The target was a DUF1896 domain-containing protein from Bacteroidia.

Target sequence: MKQEKRTLSYYRLRLEVYLKDYHPQLLGDETFIRERSEAAAKTYEEAFLQDNPIGIAESMAMEVLLRGLHFSPYQFIKQIIDNEFANEVPAELSGKLSLLLLEHKEVKDTFDRYHPGDDFDEKPEYDRLYTELTGTIATVMEEHDLLKDILR

Starting minibinder sequence: MSFYRWALRKLRASGFPPETVKPMRLFIIWVARQYRAGLLPRDTKVTNDEFTEEELELIREILKNA

This is the structural model for those sequences.
């Protein structure tokens, strides 16, 4: 019982730390966080009880914890802002702008067409999405004064 | 103003319909990225069989400012 609680607390913390950097829009989803951390903790315990080395049990639990989360739309947009829009977006604002853009319908629709999964960085669709999103971001920025909204 | 927003404005002012502008714009963005990455020399005469010569002339004019 105490070991199970410590394992659950550990994987919940690991997930929250990861989400802060890679999926900050998910930090408010308590059900997702709880269910995913519980699944990872259960995976660790079952692997450990099957006599797997601790390192292997940890690897199996982390695979469950981060499944479907290795591609970060937040970091992808932030990268485009930093690389392609640096002359009009200060670097310290690119994270806030990325979060704002994630919620725009045009941006959501673009990501939905590509369905980026955990191996997306290995696919030619990665470069295509980058190019298409650069255009989408430029359109949204032309039609809305998002920097004014951030600085308010 | 970014090159990409400026290019959008140039394309919207061109008189080409939106369904023509969209693929032209994607090609412009892709070429500009190759230029920035050092994968395409700036003096390359860009071409693409998807576009008419009239469309390519505008694309090349916009890319002069990339």
């Amino acid at each position: 019982m105490k070991q199970e609680k410590r394992t659950l607390s550990y994987y919940r913390l690991r997930l929250e730390v990861y989400l802060k950097d890679y999926h900050p829009q998910l930090l408010g989803d308590e059900t997702f966080i709880r269910e995913r951390s519980e699944a990872a903790a259960k995976t660790y315990e079952e692997a450990f009880l099957q006599d797997n080395p601790i390192g292997i049990a940890e690897s199996m639990a982390m695979e469950v914890l981060l499944r479907g989360l290795h591609f970060s739309p937040y970091q992808f947009i932030k990268q485009i802002i930093d690389n392609e829009f640096a002359n009009e977006v200060p670097a310290e604002l690119s994270g806030k702008l990325s979060l704002l853009l994630l919620e725009h319908k045009e941006v959501k629709d673009t990501f939905d067409r590509y369905h980026p999964g955990d191996d997306f960085d290995e696919k030619p669709e990665y470069d295509r999405l980058y190019t298409e999103l650069t255009g989408t971001i430029a359109t949204v920025m032309e039609e809305h004064d998002l920097l004014k909204d951030i600085l308010r | 103003m970014s090159f990409y927003r400026w290019a959008l404005r140039k394309l919207r002012a061109s008189g080409f319909p939106p369904e023509t502008v969209k693929p032209m714009r994607l090609f412009i963005i892709w070429v500009a990225r190759q230029y920035r990455a050092g994968l395409l020399p700036r003096d390359t005469k860009v071409t693409n069989d998807e576009f008419t010569e009239e469309e390519l002339e505008l694309i090349r004019e916009i890319l002069k400012n990339a």

All structures and outcomes reported here were computed predictions, and none was measured.

## Mutant 1: K22→Y

Predicted binding after the binder edit K22→Y deteriorated sharply. K22, in the second helix, had no stable contact with the target, and the mutant could not be placed reliably, so the contacts did not explain the loss.

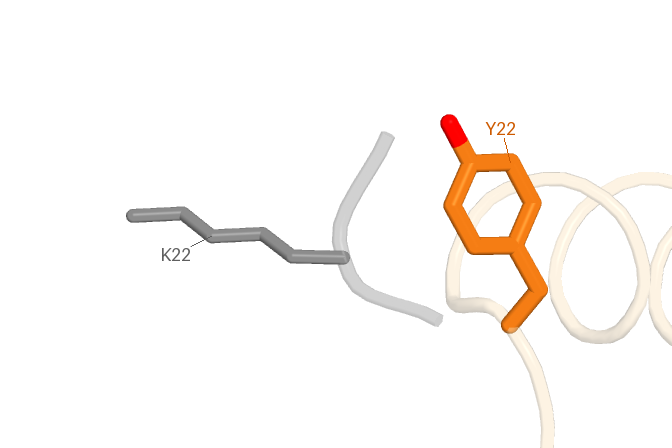
K22→Y overlaid on the earlier pose, with the old side chain gray and the new one orange; target residues, elsewhere blue, are too distant to appear. Only one of the repeated predictions is pictured each time, with dashes for its possible hydrogen bonds; only those that persist from model to model count as bonds in the text.

## Mutant 2: R9→N

The next edit modeled was R9→N, and it appeared to impair binding. R9, in the binder's first helix, had formed a salt bridge with target E142, which a neutral asparagine could not reproduce. The mutant's placement was uncertain.

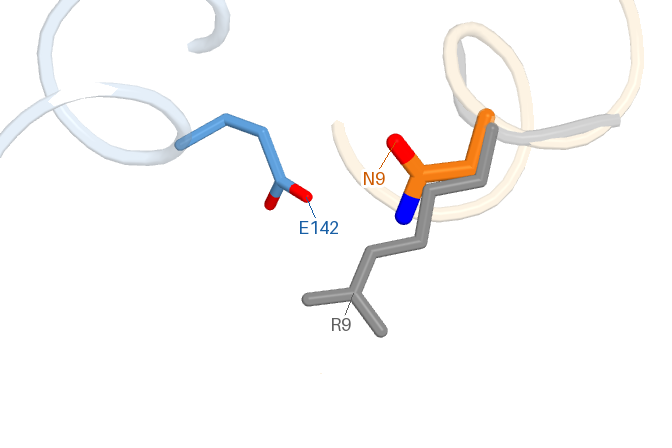
R9→N overlaid on the earlier pose, beside target E142.

## Mutant 3: S2→H and R36→T

According to the model, S2→H with R36→T likely diminished binding greatly. Binder S2 had rested against target F85 and E88, while binder R36 had bonded to the target's N83 backbone and paired with its E84. No reliable complex emerged, and neither edit could be blamed alone.

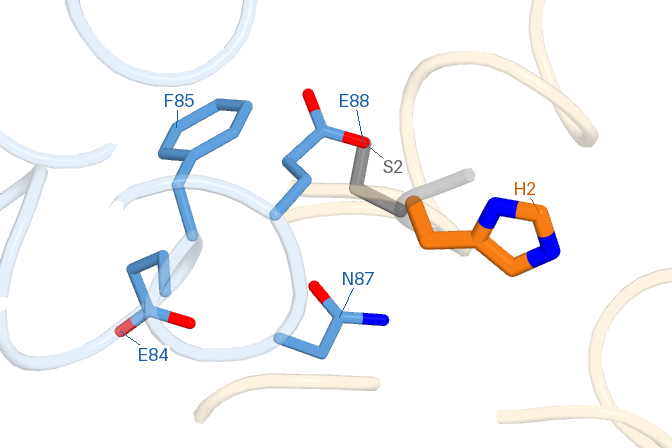
S2→H overlaid on the earlier pose, with target E84, F85, N87 and E88.

## Mutant 4: R5→Q and R33→I

With R5→Q and R33→I in place, predicted binding was far weaker than for the working design, still the starting sequence. Binder R5 had formed salt bridges with target E88 and E142, and binder R33 with target D127. Removing charge from both helices may explain why the mutant found no dependable position on this acidic surface.

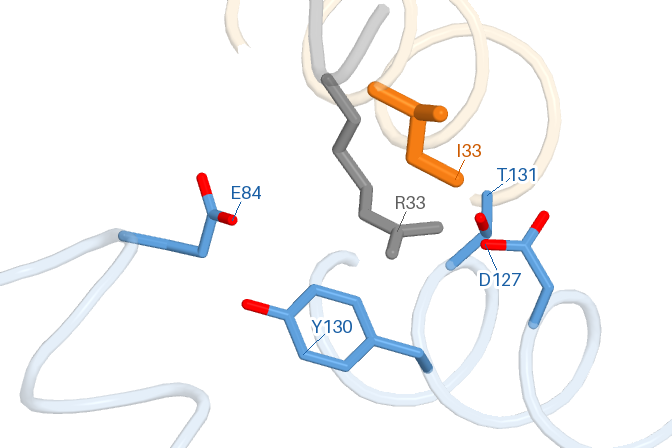
R33→I overlaid on the earlier pose, with target E84, D127, Y130 and T131.

## Mutant 5: R25→Y and P41→S

Predicted binding after R25→Y and P41→S improved, and this mutant became the working design. Binder Y25 lost the arginine's hydrogen bonds to target T139 and the G135 backbone but still lay against G135. Glycine leaves a helix surface exposed, which a less polar side chain may cover well. Binder position 41 made no lasting contact before or after, although its contribution could not be excluded.

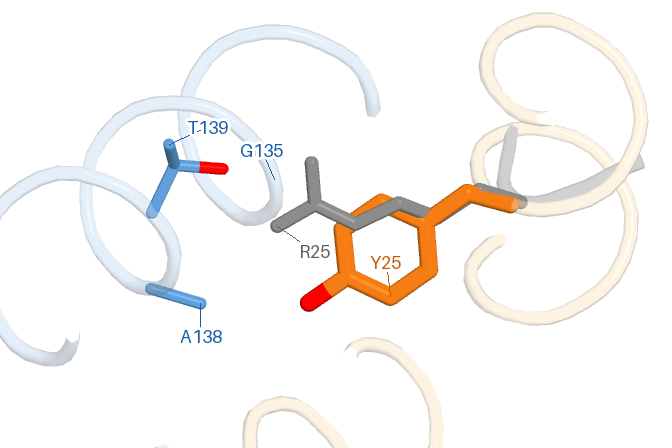
R25→Y with target G135, A138 and T139.

## Mutant 6: R9→N

Modeled on the new working design, R9→N again appeared to impair binding. Binder N9 hydrogen-bonded to target E142, but this apparently did not compensate for the arginine's salt bridge and packing.

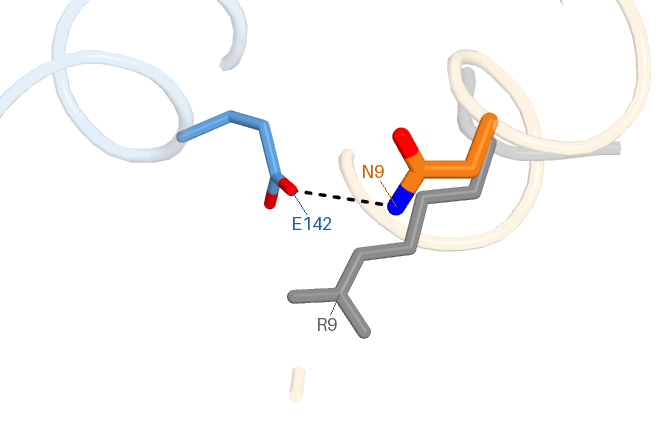
R9→N beside target E142.

## Mutant 7: L8→Y

The model indicated that L8→Y likely diminished binding severely. Binder L8 had sat against target T139, and the mutant could not be positioned with confidence. The aromatic ring was perhaps too bulky for this space.

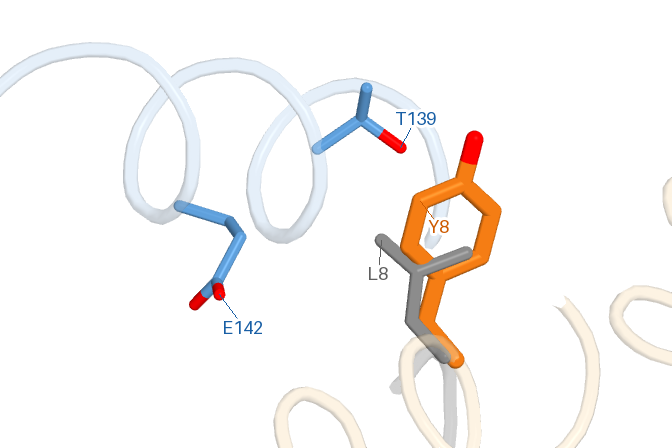
L8→Y overlaid on the earlier pose, with target T139 and E142.

## Mutant 8: S2→R

With S2→R in place, computed binding was weaker than for the working design. The arginine reached the backbone of target N87 but gave up serine's hydrogen bonding to target E88 and contact with F85. Binder Y4 also lost target F85, and binder R5 lost target A138 and M141, suggesting that the larger residue displaced its neighbors.

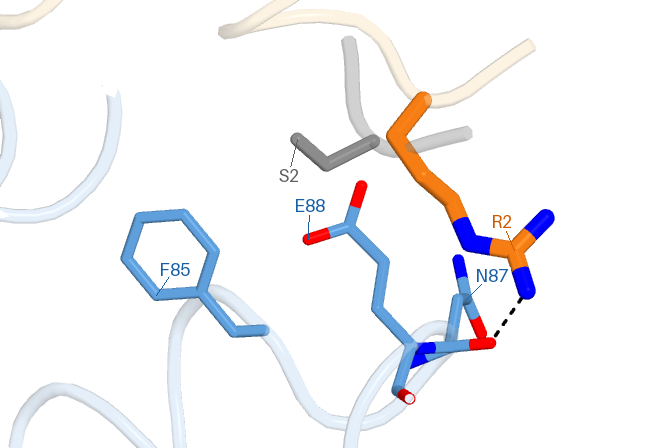
S2→R with target F85, N87 and E88.

## Mutant 9: I29→N

Predicted binding after I29→N deteriorated markedly. Binder I29 had nestled against target T131 and T134, whose methyl groups offer nonpolar surface. Asparagine probably suited that patch poorly, though the mutant's own contacts were uncertain.

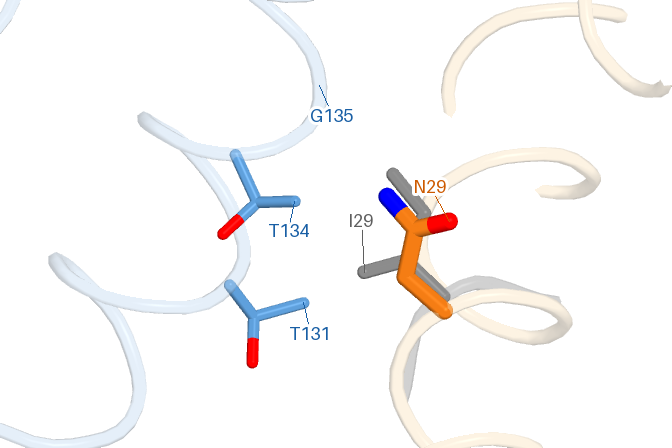
I29→N with target T131, T134 and G135.

## Mutant 10: R5→S and R12→P

R5→S and R12→P were modeled together and appeared to impair binding, leaving no trustworthy arrangement. The edits removed the arginines that had paired with target E88, E142 and E143. Proline may also have distorted the binder's first helix, but these effects were not separated.

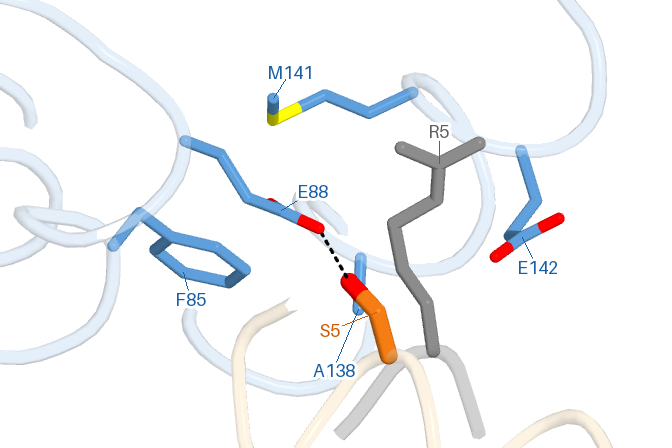
R5→S with target F85, E88, A138, M141 and E142.

## Mutant 11: L26→V

According to the model, L26→V likely enhanced binding, and it was carried forward. Binder L26 had only grazed target T131 and E132, and valine just brushed T131. Elsewhere, binder L8 regained target E142, while binder S2 and R5 lost contact with target F85 and M141, respectively. These mixed shifts did not clearly explain the gain.

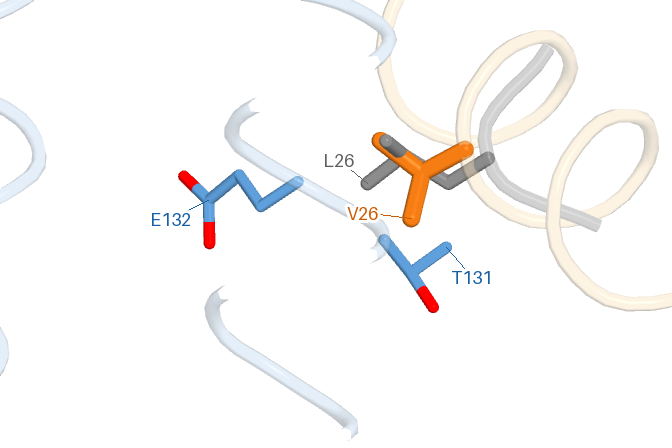
L26→V with target T131 and E132.

## Mutant 12: M1→E and R36→A

With M1→E and R36→A in place, predicted binding was far weaker than for the working design. Alanine abolished the salt bridge to target E84, and binder E1 brought negative charge near target E88, which methionine had only skimmed. Either change could have outweighed the contacts that binder S2 and R5 recovered with target F85 and M141.

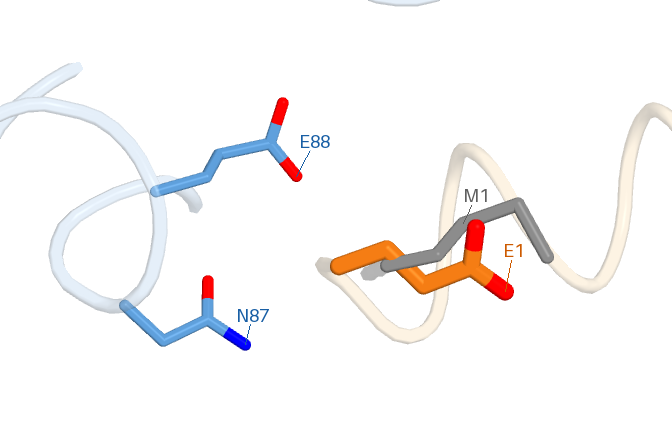
M1→E with target N87 and E88.

## Mutant 13: K22→Y

Predicted binding after K22→Y, now alongside binder Y25 and V26, again deteriorated sharply. The edit exchanged a like-charge approach to target R113 for a hydrogen bond to target E132. That seemingly favorable trade left the loss unexplained.

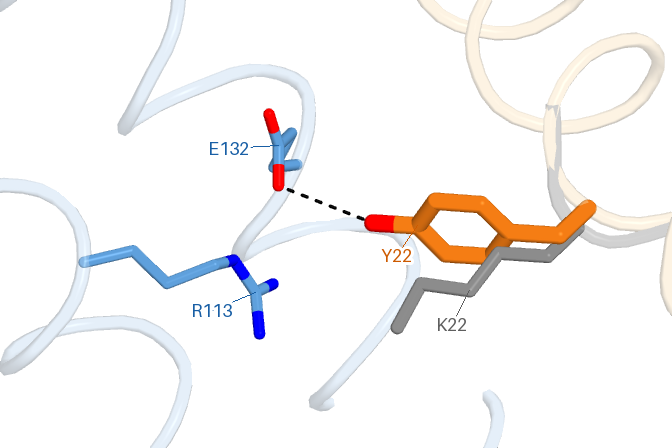
K22→Y with target R113 and E132.

## Mutant 14: K22→H and Y25→N

The modeled pair K22→H and Y25→N appeared to impair binding greatly, and the mutant's position was unresolved. Any relief of repulsion from target R113 was apparently insufficient. Losing the ring over target G135 may have mattered, but an edit at binder position 22 had already been costly alone.

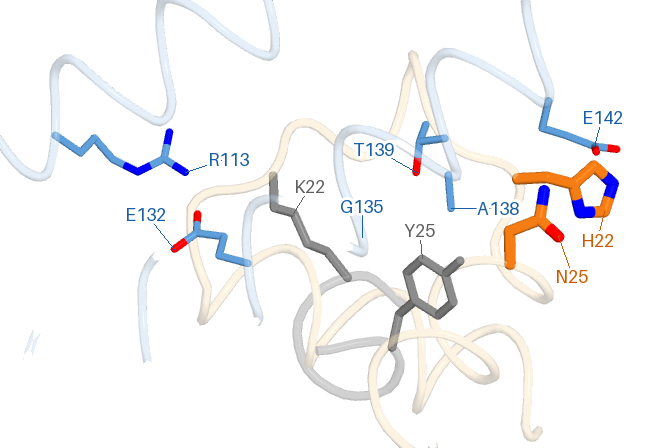
K22→H and Y25→N overlaid on the earlier pose, with target residues including R113, E132 and G135.

## Mutant 15: L8→I

The model suggested that L8→I likely diminished binding. Leucine had lain against target T139 and E142, whereas isoleucine scarcely reached T139, and binder Y4 lost target F85. Because the two side chains are isomers, shape seemed to matter here as well as hydrophobicity.

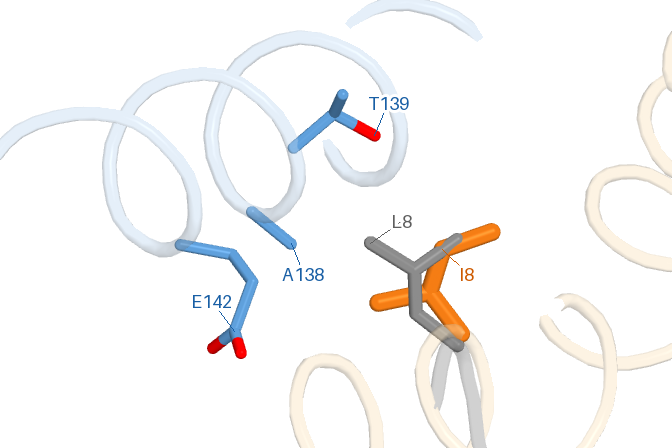
L8→I with target A138, T139 and E142.

## Mutant 16: L8→T and R36→S

With L8→T and R36→S in place, expected binding was much weaker than for the working design, and no convincing complex was obtained. The shorter residues presumably gave up both the packing against target T139 and E142 and the salt bridge to target E84, with the share of each unknown.

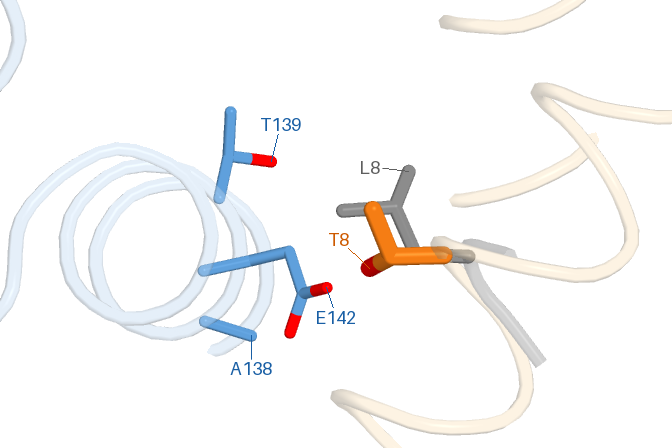
L8→T overlaid on the earlier pose, with target A138, T139 and E142.

## Mutant 17: Y25→L

Predicted binding after Y25→L improved, and the edit joined the working design. Leucine still covered target G135, while binder K22 left target R113 and hydrogen-bonded to target T136. Binder S2 shifted its packing from target E88 to F85, binder Y4 lost F85, and binder R5 regained target M141. The smaller side chain may have let the second helix settle more favorably.

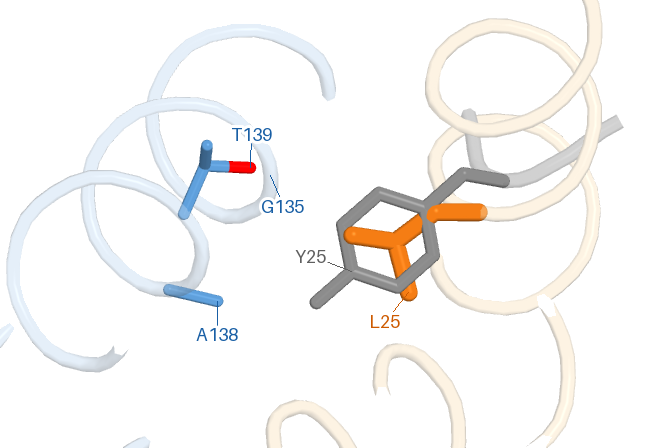
Y25→L with target G135, A138 and T139.

## Mutant 18: K22→Y

Modeled beside binder L25, K22→Y appeared to leave binding essentially unaffected and was not retained. Tyrosine reproduced lysine's contacts with target G135 and T136 and added a hydrogen bond to the target's E132 backbone. The contrast with its earlier losses suggested that tolerance for this edit depended on binder position 25.

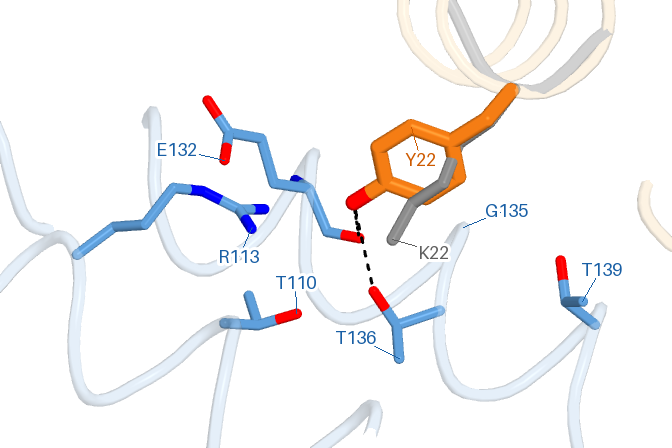
K22→Y with target residues including E132, G135 and T136.

## The final design and the target's preferences

The best design overall was mutant 17, which carried R25→L, L26→V and P41→S relative to the start. Its predicted binding was far better than the starting design's, and its interface was modeled with confidence.

Final sequence: MSFYRWALRKLRASGFPPETVKPMLVFIIWVARQYRAGLLSRDTKVTNDEFTEEELELIREILKNA

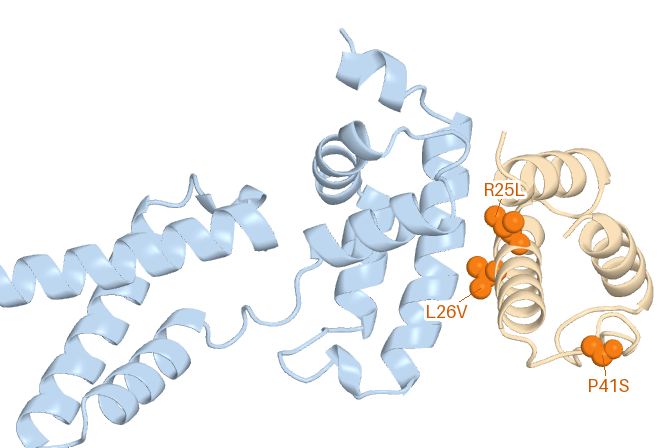
The final complex, with the target pale blue, the binder pale orange and the side chains from R25→L, L26→V and P41→S as orange spheres.

The predictions favored a binder that met the target's acidic residues with arginines: R5 against target E88 and E142, R9 against E142, R12 against E143, R33 against D127 and R36 against E84. Only R9 was tested alone, but every mutant that removed any of these fared worse.

Between these charges, the predictions favored moderately sized nonpolar residues on the binder: leucine at 8 against target T139 and E142, leucine at 25 over target G135, valine at 26 beside target E132, and isoleucine at 29 against target T131 and T134. At the edges, the binder's small S2 suited the target loop at F85 and E88, its unedited Y4 bonded to target E84, and either lysine or tyrosine at 22 reached target T136 once L25 was present. The binder changes they disfavored were removal of the salt-bridging arginines, a bulky residue at 2, an aromatic or β-branched residue at 8, and a polar one at 29.